# Reading a nanobody interface with a phage transglycosylase domain

The target, a transglycosylase SLT domain-containing protein from an uncultured Caudovirales phage: MLEKLLLLLAPTYVEQEKKVEITAVRQYVREQYSATQWKCIDELWQRESSWRTRNKPWRARNESSGAYGIPQALPASKMVSHGVDFTTNPITQVRWGMDYITKRYNTPCEALAFHNRKGWY

The starting binder, a nanobody numbered sequentially along its chain: EVQLVESGGGLVQPGGSLRLSCAASGRLDGVDFIGWFRQAPGQEREFVALIYLSDGSTDYSDSAKGRFTISRDNAKNTVYLQMNSLKPEDTGVYFCAALDEEEEFRFYWGQGTQVTVSS

The target site combines helical residues (Ala76, Ser77, Lys78, Val80, Ser81, Lys103) with loop residues (Arg61, Tyr68, Pro75, Val84, Phe86, Thr87). The binder meets it through its framework and its three variable loops, CDR1 to CDR3.

All structures and binding changes here are computed, and none is confirmed by measurement. Each variant is built on the working design, the best so far.

## 1. Positions 32, 50 and 105

Changing aspartate 32 to tyrosine, leucine 50 to phenylalanine and phenylalanine 105 to methionine should put the binder far behind the starting design. No reliable pose emerges. Originally, Asp32 in CDR1 hydrogen-bonds to target Ser77, Leu50 in CDR2 grazes Val80, and Phe105 in CDR3 rests on Tyr68, Ala76 and Thr87. The new rings may crowd the helix.

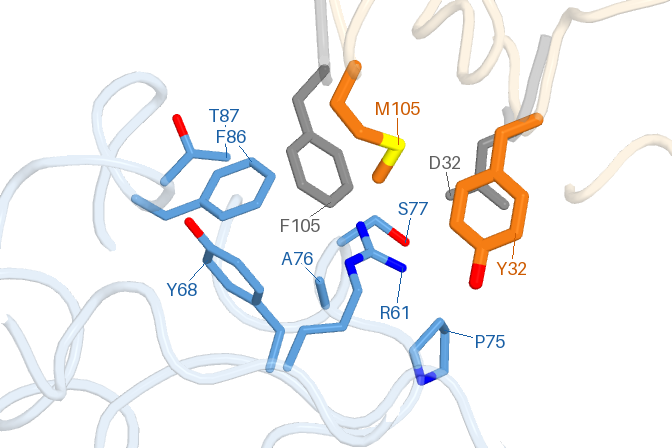
Mutations at 105 and 32 overlaid on the earlier pose near Tyr68 and Ser77, with old side chains gray, new ones orange and target residues blue. The close-ups each come from a single predicted structure, whose polar contacts are dashed; the description keeps to bonds found in a majority of the models.

## 2. Positions 52, 101 and 105

Tyrosine 52 to arginine, glutamate 101 to aspartate and phenylalanine 105 to isoleucine leave predicted binding about the same. Arg52 keeps the hydrogen bond to target Ser77 but leaves Pro75. Asp101 retains the salt bridge to Arg61 and adds a backbone hydrogen bond, while Ile105 trades Ala76 for Phe86. These exchanges may cancel, and none is adopted.

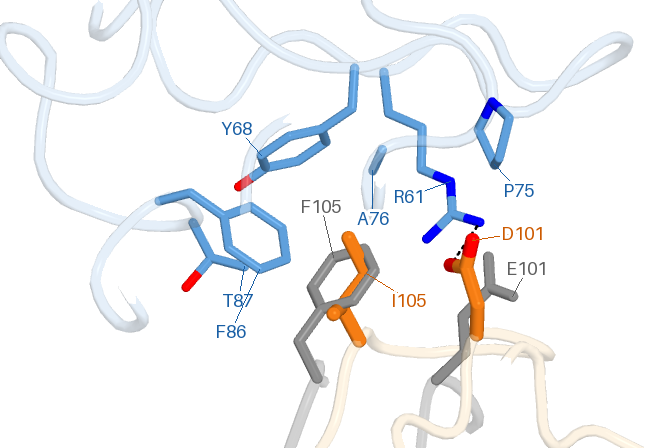
Isoleucine 105 and aspartate 101 near target Arg61, Tyr68 and Phe86.

## 3. Positions 105 and 107

Relative to the working design, phenylalanine 105 to valine with phenylalanine 107 to tryptophan is predicted to bind far worse. No dependable pose results. Phe107 had covered the target's hydrophobic Val80, Val84 and Phe86, so shrinking one CDR3 side chain while enlarging the other may spoil the fit.

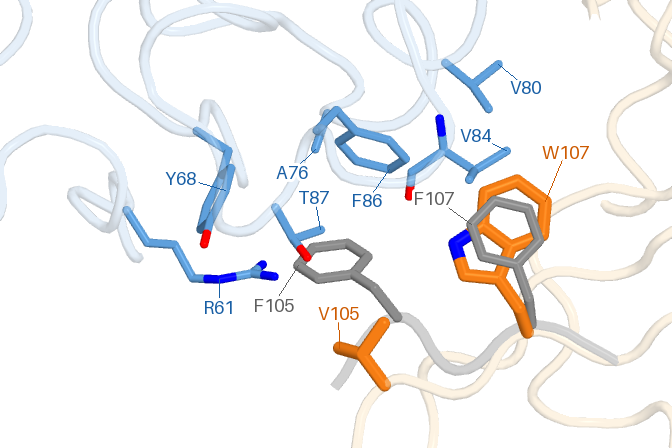
Valine 105 and tryptophan 107 overlaid on the earlier pose near target Tyr68, Val80 and Phe86.

## 4. Positions 52, 101 and 102

For tyrosine 52 to arginine, glutamate 101 to aspartate and glutamate 102 to threonine, the computed result is a gain. Like the tyrosine, Arg52 packs on target Pro75 and hydrogen-bonds to Ser77, although its positive charge sits near Lys78. The binder's Asp59 now forms a salt bridge with that lysine, perhaps offsetting the repulsion. Asp101 only brushes Arg61, and position 102 has no steady contact before or after. All three mutations enter the working design.

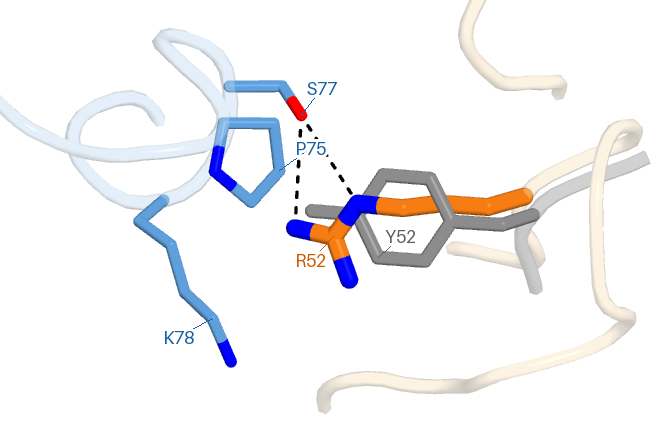
Tyrosine 52 to arginine beside target Pro75, Ser77 and Lys78.

## 5. Positions 100, 102, 105 and 106

Changing aspartate 100 to glutamate, threonine 102 to glutamine, phenylalanine 105 to isoleucine and arginine 106 to lysine should put the binder ahead. Ile105 again exchanges target Ala76 for Phe86, and Gln102 grazes Arg61, while positions 100 and 106 still lack steady contacts. Binder Asp101 now bridges to Arg61 and Leu99 packs on Ser77, but Arg52 leaves Pro75 and Lys78, and the Asp59 bridge disappears. Better seating of CDR3 may explain the gain. All four are carried forward.

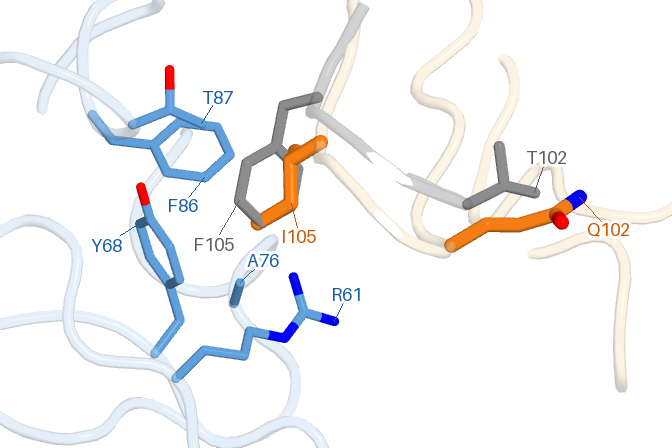
Isoleucine 105 and glutamine 102 near target Arg61, Tyr68 and Phe86.

## 6. Positions 50, 52 and 101

Leucine 50 to valine, arginine 52 to histidine and aspartate 101 to glutamate sharply weaken predicted binding, leaving no trustworthy pose. Glutamate has bridged to target Arg61 before, so suspicion falls more on the shortened CDR2 side chains, which may no longer reach Val80 and Ser77.

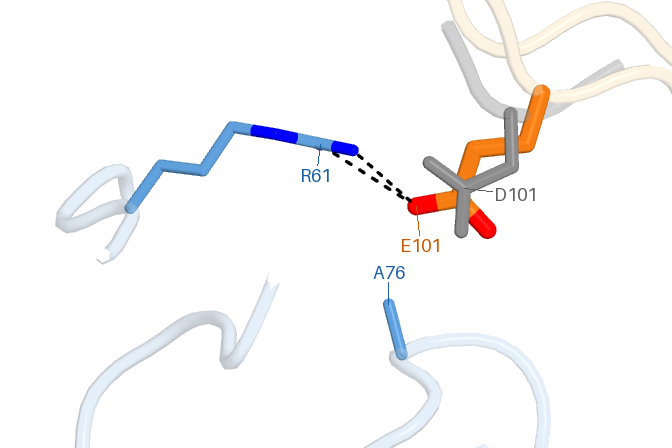
Aspartate 101 to glutamate near target Arg61 and Ala76.

## 7. Positions 32, 99 and 101

Compared with the working design, aspartate 32 to glutamate, leucine 99 to tryptophan and aspartate 101 to serine probably bind far worse. The pose is unresolved. Serine cannot replace the salt bridge to target Arg61, tryptophan may overfill leucine's place against Ser77 and Phe86, and glutamate may overshoot the Ser77 hydrogen bond.

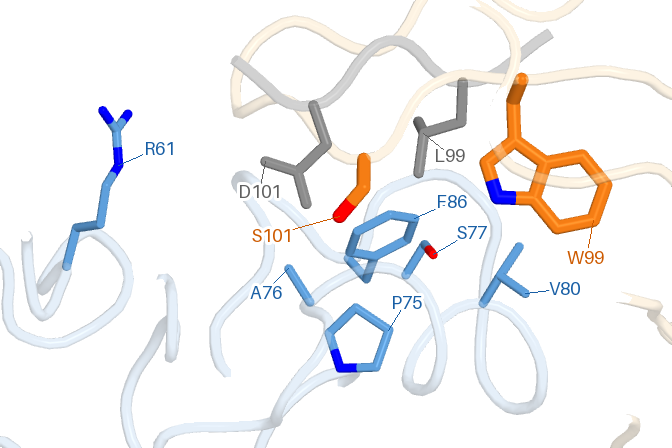
Tryptophan 99 and serine 101 overlaid on the earlier pose near target Arg61, Ser77 and Phe86.

## 8. Positions 52 and 105

For arginine 52 to phenylalanine with isoleucine 105 to phenylalanine, the prediction is a large loss. The binder docks differently: Phe52 lies on target Arg61 and Tyr68, while Phe105 moves to Glu17, Arg59 and Thr88, hydrogen-bonding to Glu17 through its backbone. Phenylalanine's side chain cannot hydrogen-bond to Ser77, which may help explain the move.

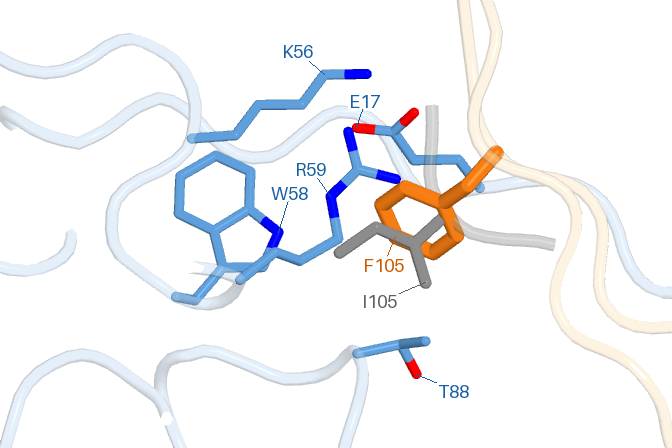
Isoleucine 105 to phenylalanine near target Glu17, Arg59 and Thr88, with the old binder overlaid on the new pose.

## 9. Positions 52 and 107

Changing arginine 52 to leucine and phenylalanine 107 to tryptophan should leave the binder far behind. No convincing pose forms. Leucine lacks a polar group for target Ser77, and tryptophan may sit poorly where phenylalanine met Val84 and Phe86.

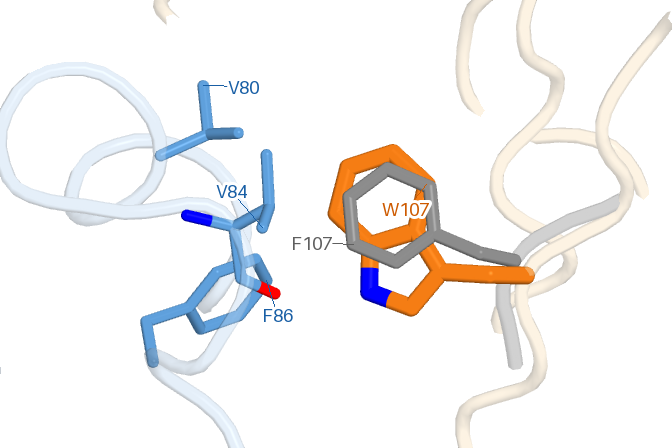
Tryptophan 107 overlaid on the earlier pose near target Val80, Val84 and Phe86.

## 10. Positions 29 and 105

Aspartate 29 to phenylalanine and isoleucine 105 to phenylalanine strengthen predicted binding. The ring at 105 keeps target Arg61, Tyr68, Phe86 and Thr87 and adds Ala76, plausibly because its broad face spans this surface better. Binder Arg52 returns to Pro75 and the vicinity of Lys78, and the Asp59 bridge re-forms, though Leu99 leaves Ser77. Position 29 in CDR1 makes no steady contact either way, so its contribution is unclear. Both mutations are kept.

This gain also suggests that Phe52 was the main difficulty in variant 8.

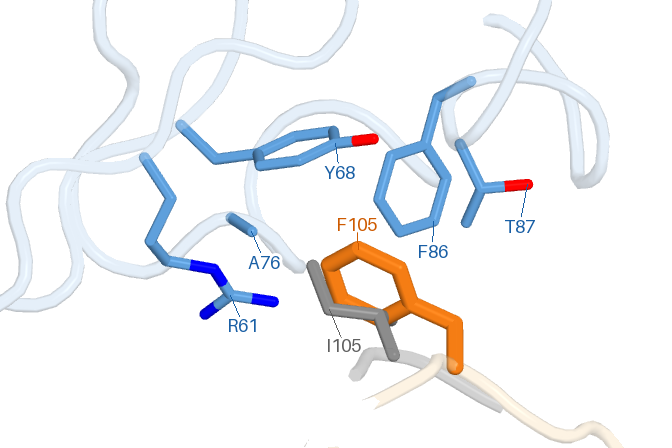
Isoleucine 105 to phenylalanine among target Arg61, Tyr68, Ala76, Phe86 and Thr87.

## 11. Positions 52 and 107

Relative to the new working design, arginine 52 to tyrosine with phenylalanine 107 to methionine is expected to bind far worse. Tyr52 preserves the contacts with target Pro75 and Ser77, but Met107 merely grazes Val80, abandoning Val84 and Phe86. Binder Phe105 also loses Phe86 and the Asp59 bridge breaks, although Leu99 regains Ser77. Poorer hydrophobic coverage is a likely cause.

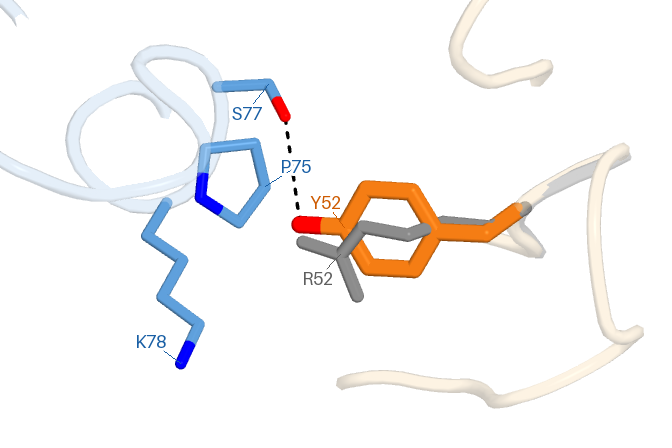
Arginine 52 to tyrosine near target Pro75, Ser77 and Lys78, with the old binder overlaid on the new pose.

## 12. Positions 32, 52, 101 and 105

For aspartate 32 to alanine, arginine 52 to glycine, aspartate 101 to glutamate and phenylalanine 105 to arginine, the computed result is a steep loss. There is no credible pose. Both side chains that bonded to target Ser77 are gone, and Arg105 would bring positive charge toward Arg61.

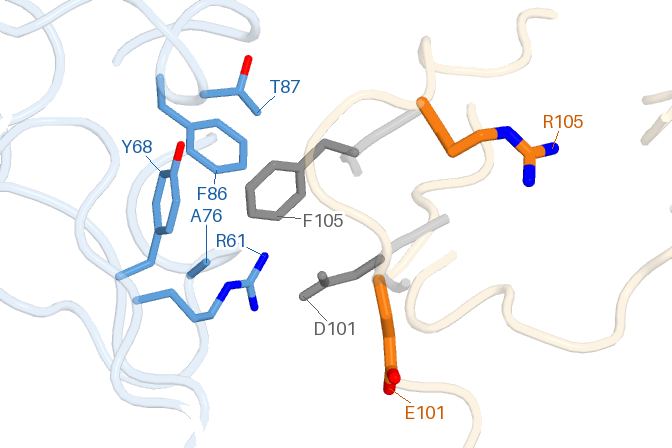
Arginine 105 and glutamate 101 overlaid on the earlier pose near target Arg61 and Tyr68.

## 13. Positions 32, 52 and 105

Changing aspartate 32 to tyrosine, arginine 52 to glycine and phenylalanine 105 to leucine should put the binder far behind. Its placement is uncertain. Leucine stays hydrophobic, so the greater damage may come from replacing both hydrogen-bond partners of target Ser77.

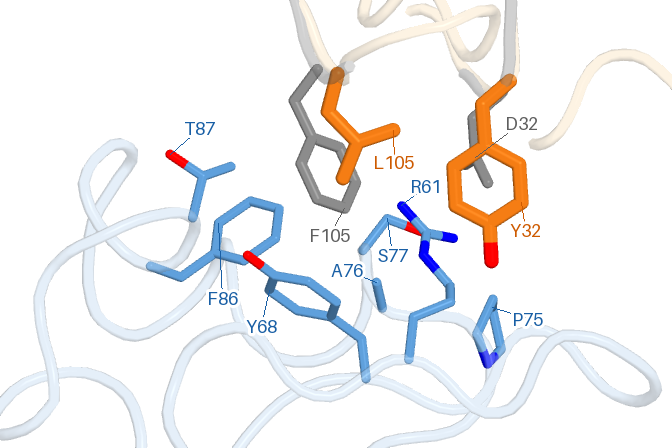
Leucine 105 and tyrosine 32 overlaid on the earlier pose near target Tyr68, Ser77 and Phe86.

## 14. Positions 33, 52 and 105

Phenylalanine 33 to isoleucine, arginine 52 to glycine and phenylalanine 105 to tyrosine greatly weaken predicted binding, with no settled pose. Phe33 in CDR1 had packed on target Ser77 and Val80, so shrinking it alongside Arg52 may loosen the hold on the helix. The added hydroxyl at 105 cannot be judged separately.

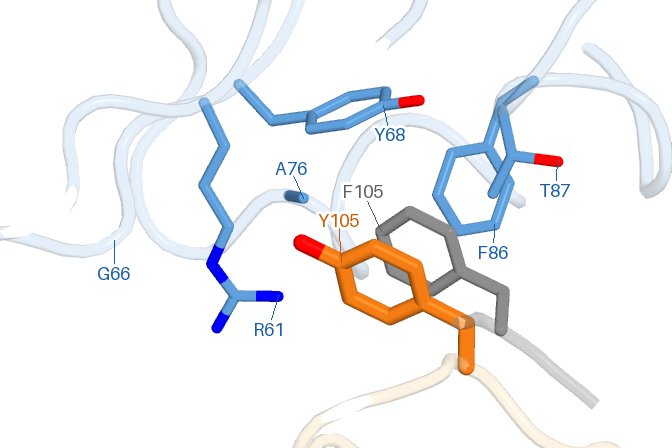
Phenylalanine 105 to tyrosine near target Arg61, Tyr68 and Phe86.

## 15. Positions 52 and 101

Against the working design, arginine 52 to glycine with aspartate 101 to serine probably binds far worse. Gly52 loses target Pro75 and Ser77, Ser101 only skims Arg61, and the binder's Asp59 releases Lys78. Removing the repulsion between Arg52 and Lys78 apparently cannot repay these losses.

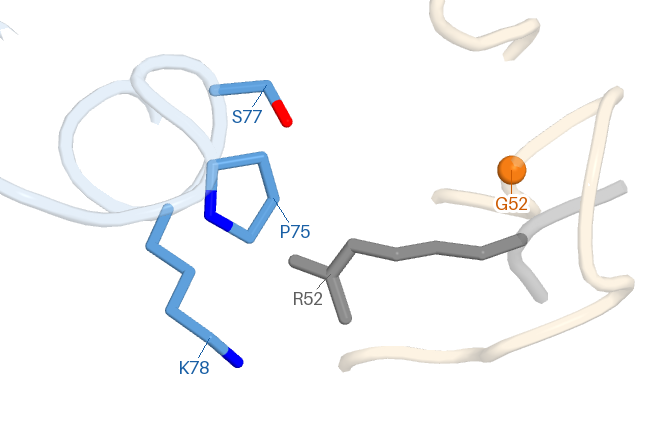
Arginine 52 to glycine near target Pro75, Ser77 and Lys78.

## 16. Positions 50, 52, 59 and 107

For leucine 50 to histidine, arginine 52 to isoleucine, aspartate 59 to threonine and phenylalanine 107 to tryptophan, the prediction is a large loss. His50 stays marginal, and Ile52 packs on target Pro75 and Ser77 without a hydrogen bond. Thr59 in CDR2 gives up the Lys78 bridge, and Trp107 loses Phe86. Binder Asp32 also releases Ser77 and Phe47 leaves Val80. Leu99 regains Ser77, but packing seems a poor substitute for the polar bonds.

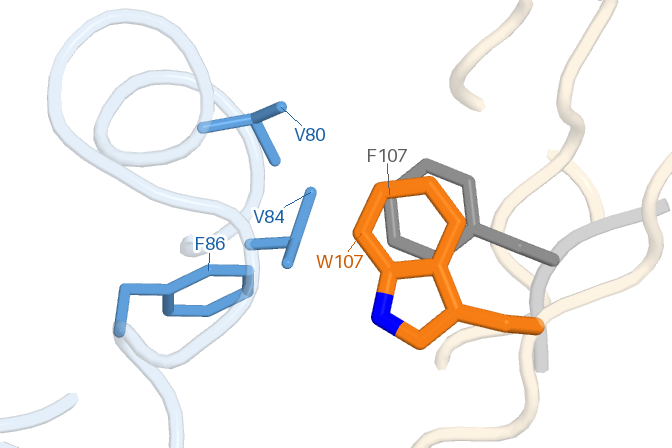
Phenylalanine 107 to tryptophan near target Val80, Val84 and Phe86.

## 17. Positions 50, 59, 105 and 107

Changing leucine 50 to tyrosine, aspartate 59 to tyrosine, phenylalanine 105 to leucine and phenylalanine 107 to tryptophan should leave the binder far behind. Tyr50 now packs on target Val80, Trp107 adds Thr87, and binder Gln102 gains a backbone hydrogen bond to Arg61. However, Tyr59 forfeits the Lys78 bridge and Leu105 loses Arg61 and Phe86, which may outweigh those additions.

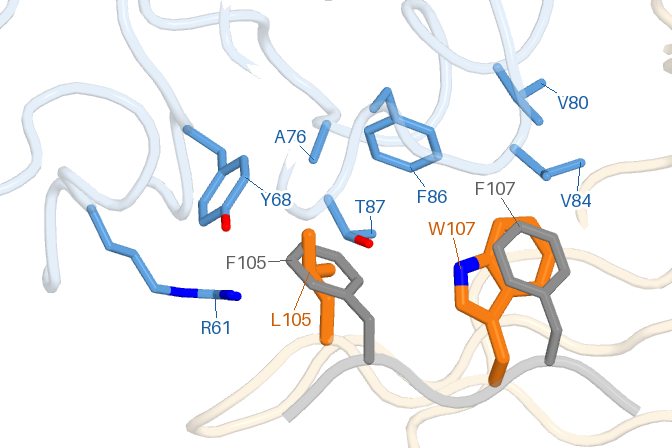
Leucine 105 and tryptophan 107 near target Tyr68, Val80, Phe86 and Thr87.

## 18. Positions 52, 105 and 107

Arginine 52 to glutamate, phenylalanine 105 to glutamine and phenylalanine 107 to methionine severely weaken predicted binding. No reliable pose remains. Glutamate might complement target Lys78, but removing both CDR3 rings probably strips too much packing from around Phe86.

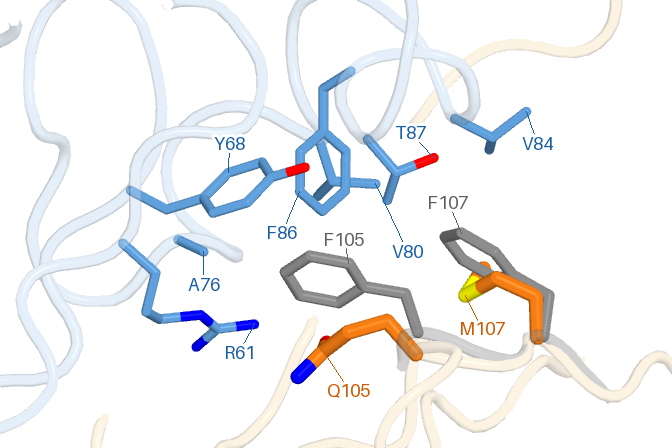
Glutamine 105 and methionine 107 overlaid on the earlier pose near target Tyr68, Val84 and Phe86.

## 19. Positions 32 and 105

Relative to the working design, aspartate 32 to lysine with phenylalanine 105 to asparagine is expected to bind far worse. The pose is again undetermined. Lysine reverses the charge beside target Ser77, and small, polar asparagine seems ill suited to covering Tyr68 and Phe86.

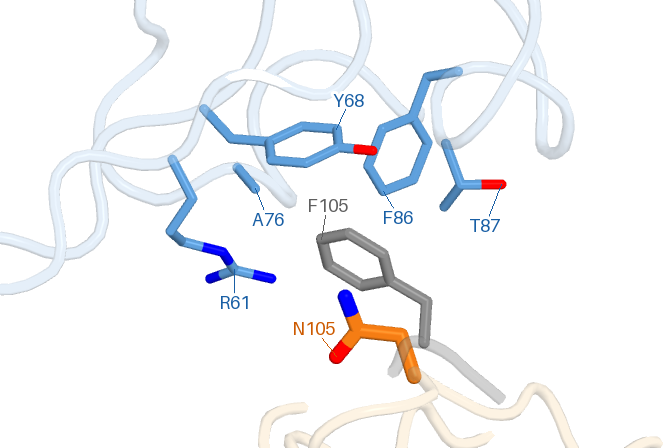
Asparagine 105 overlaid on the earlier pose near target Arg61, Tyr68 and Phe86.

## What this target wants from a binder

The best design is variant 10: EVQLVESGGGLVQPGGSLRLSCAASGRLFGVDFIGWFRQAPGQEREFVALIRLSDGSTDYSDSAKGRFTISRDNAKNTVYLQMNSLKPEDTGVYFCAALEDQEEFKFYWGQGTQVTVSS

It is predicted to bind far better than the start, with a confidently modelled interface. Its net mutations are aspartate 29 to phenylalanine, tyrosine 52 to arginine, aspartate 100 to glutamate, glutamate 101 to aspartate, glutamate 102 to glutamine and arginine 106 to lysine. None was tried alone, so individual credit remains uncertain.

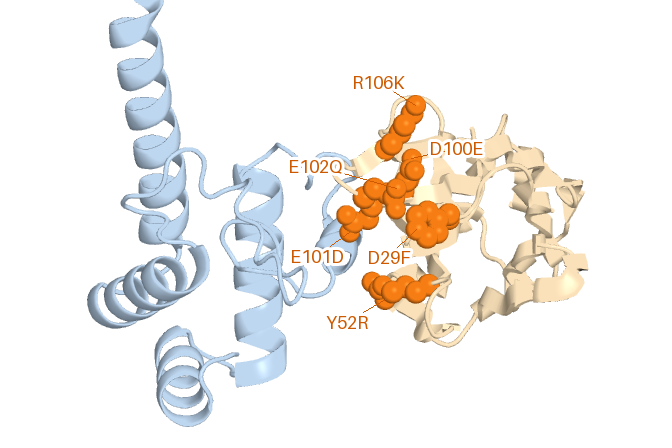
The final complex, with the target pale blue, the binder pale orange and side chains that differ from the start as orange spheres.

The predictions favor a hydrophobic, largely aromatic center. Binder Phe105 spans the target surface from Arg61 and Tyr68 to Phe86 and Thr87, with isoleucine a workable alternative. Phe107 covers Val80, Val84 and Phe86, supported by Phe33, Leu99 and the framework's Phe37, Phe47 and Trp109.

Around this center, they favor binder Asp32 and Arg52 hydrogen-bonding to target Ser77, and acidic side chains facing the target's positive charges: Asp101 with Arg61, Asp59 with Lys78 and framework Asp62 with Lys103.

They argue against small or strongly polar residues at 105, tryptophan or methionine at 107, replacing Asp32 or Leu50, removing the acids at 59 and 101, and giving position 52 a side chain that cannot hydrogen-bond to Ser77.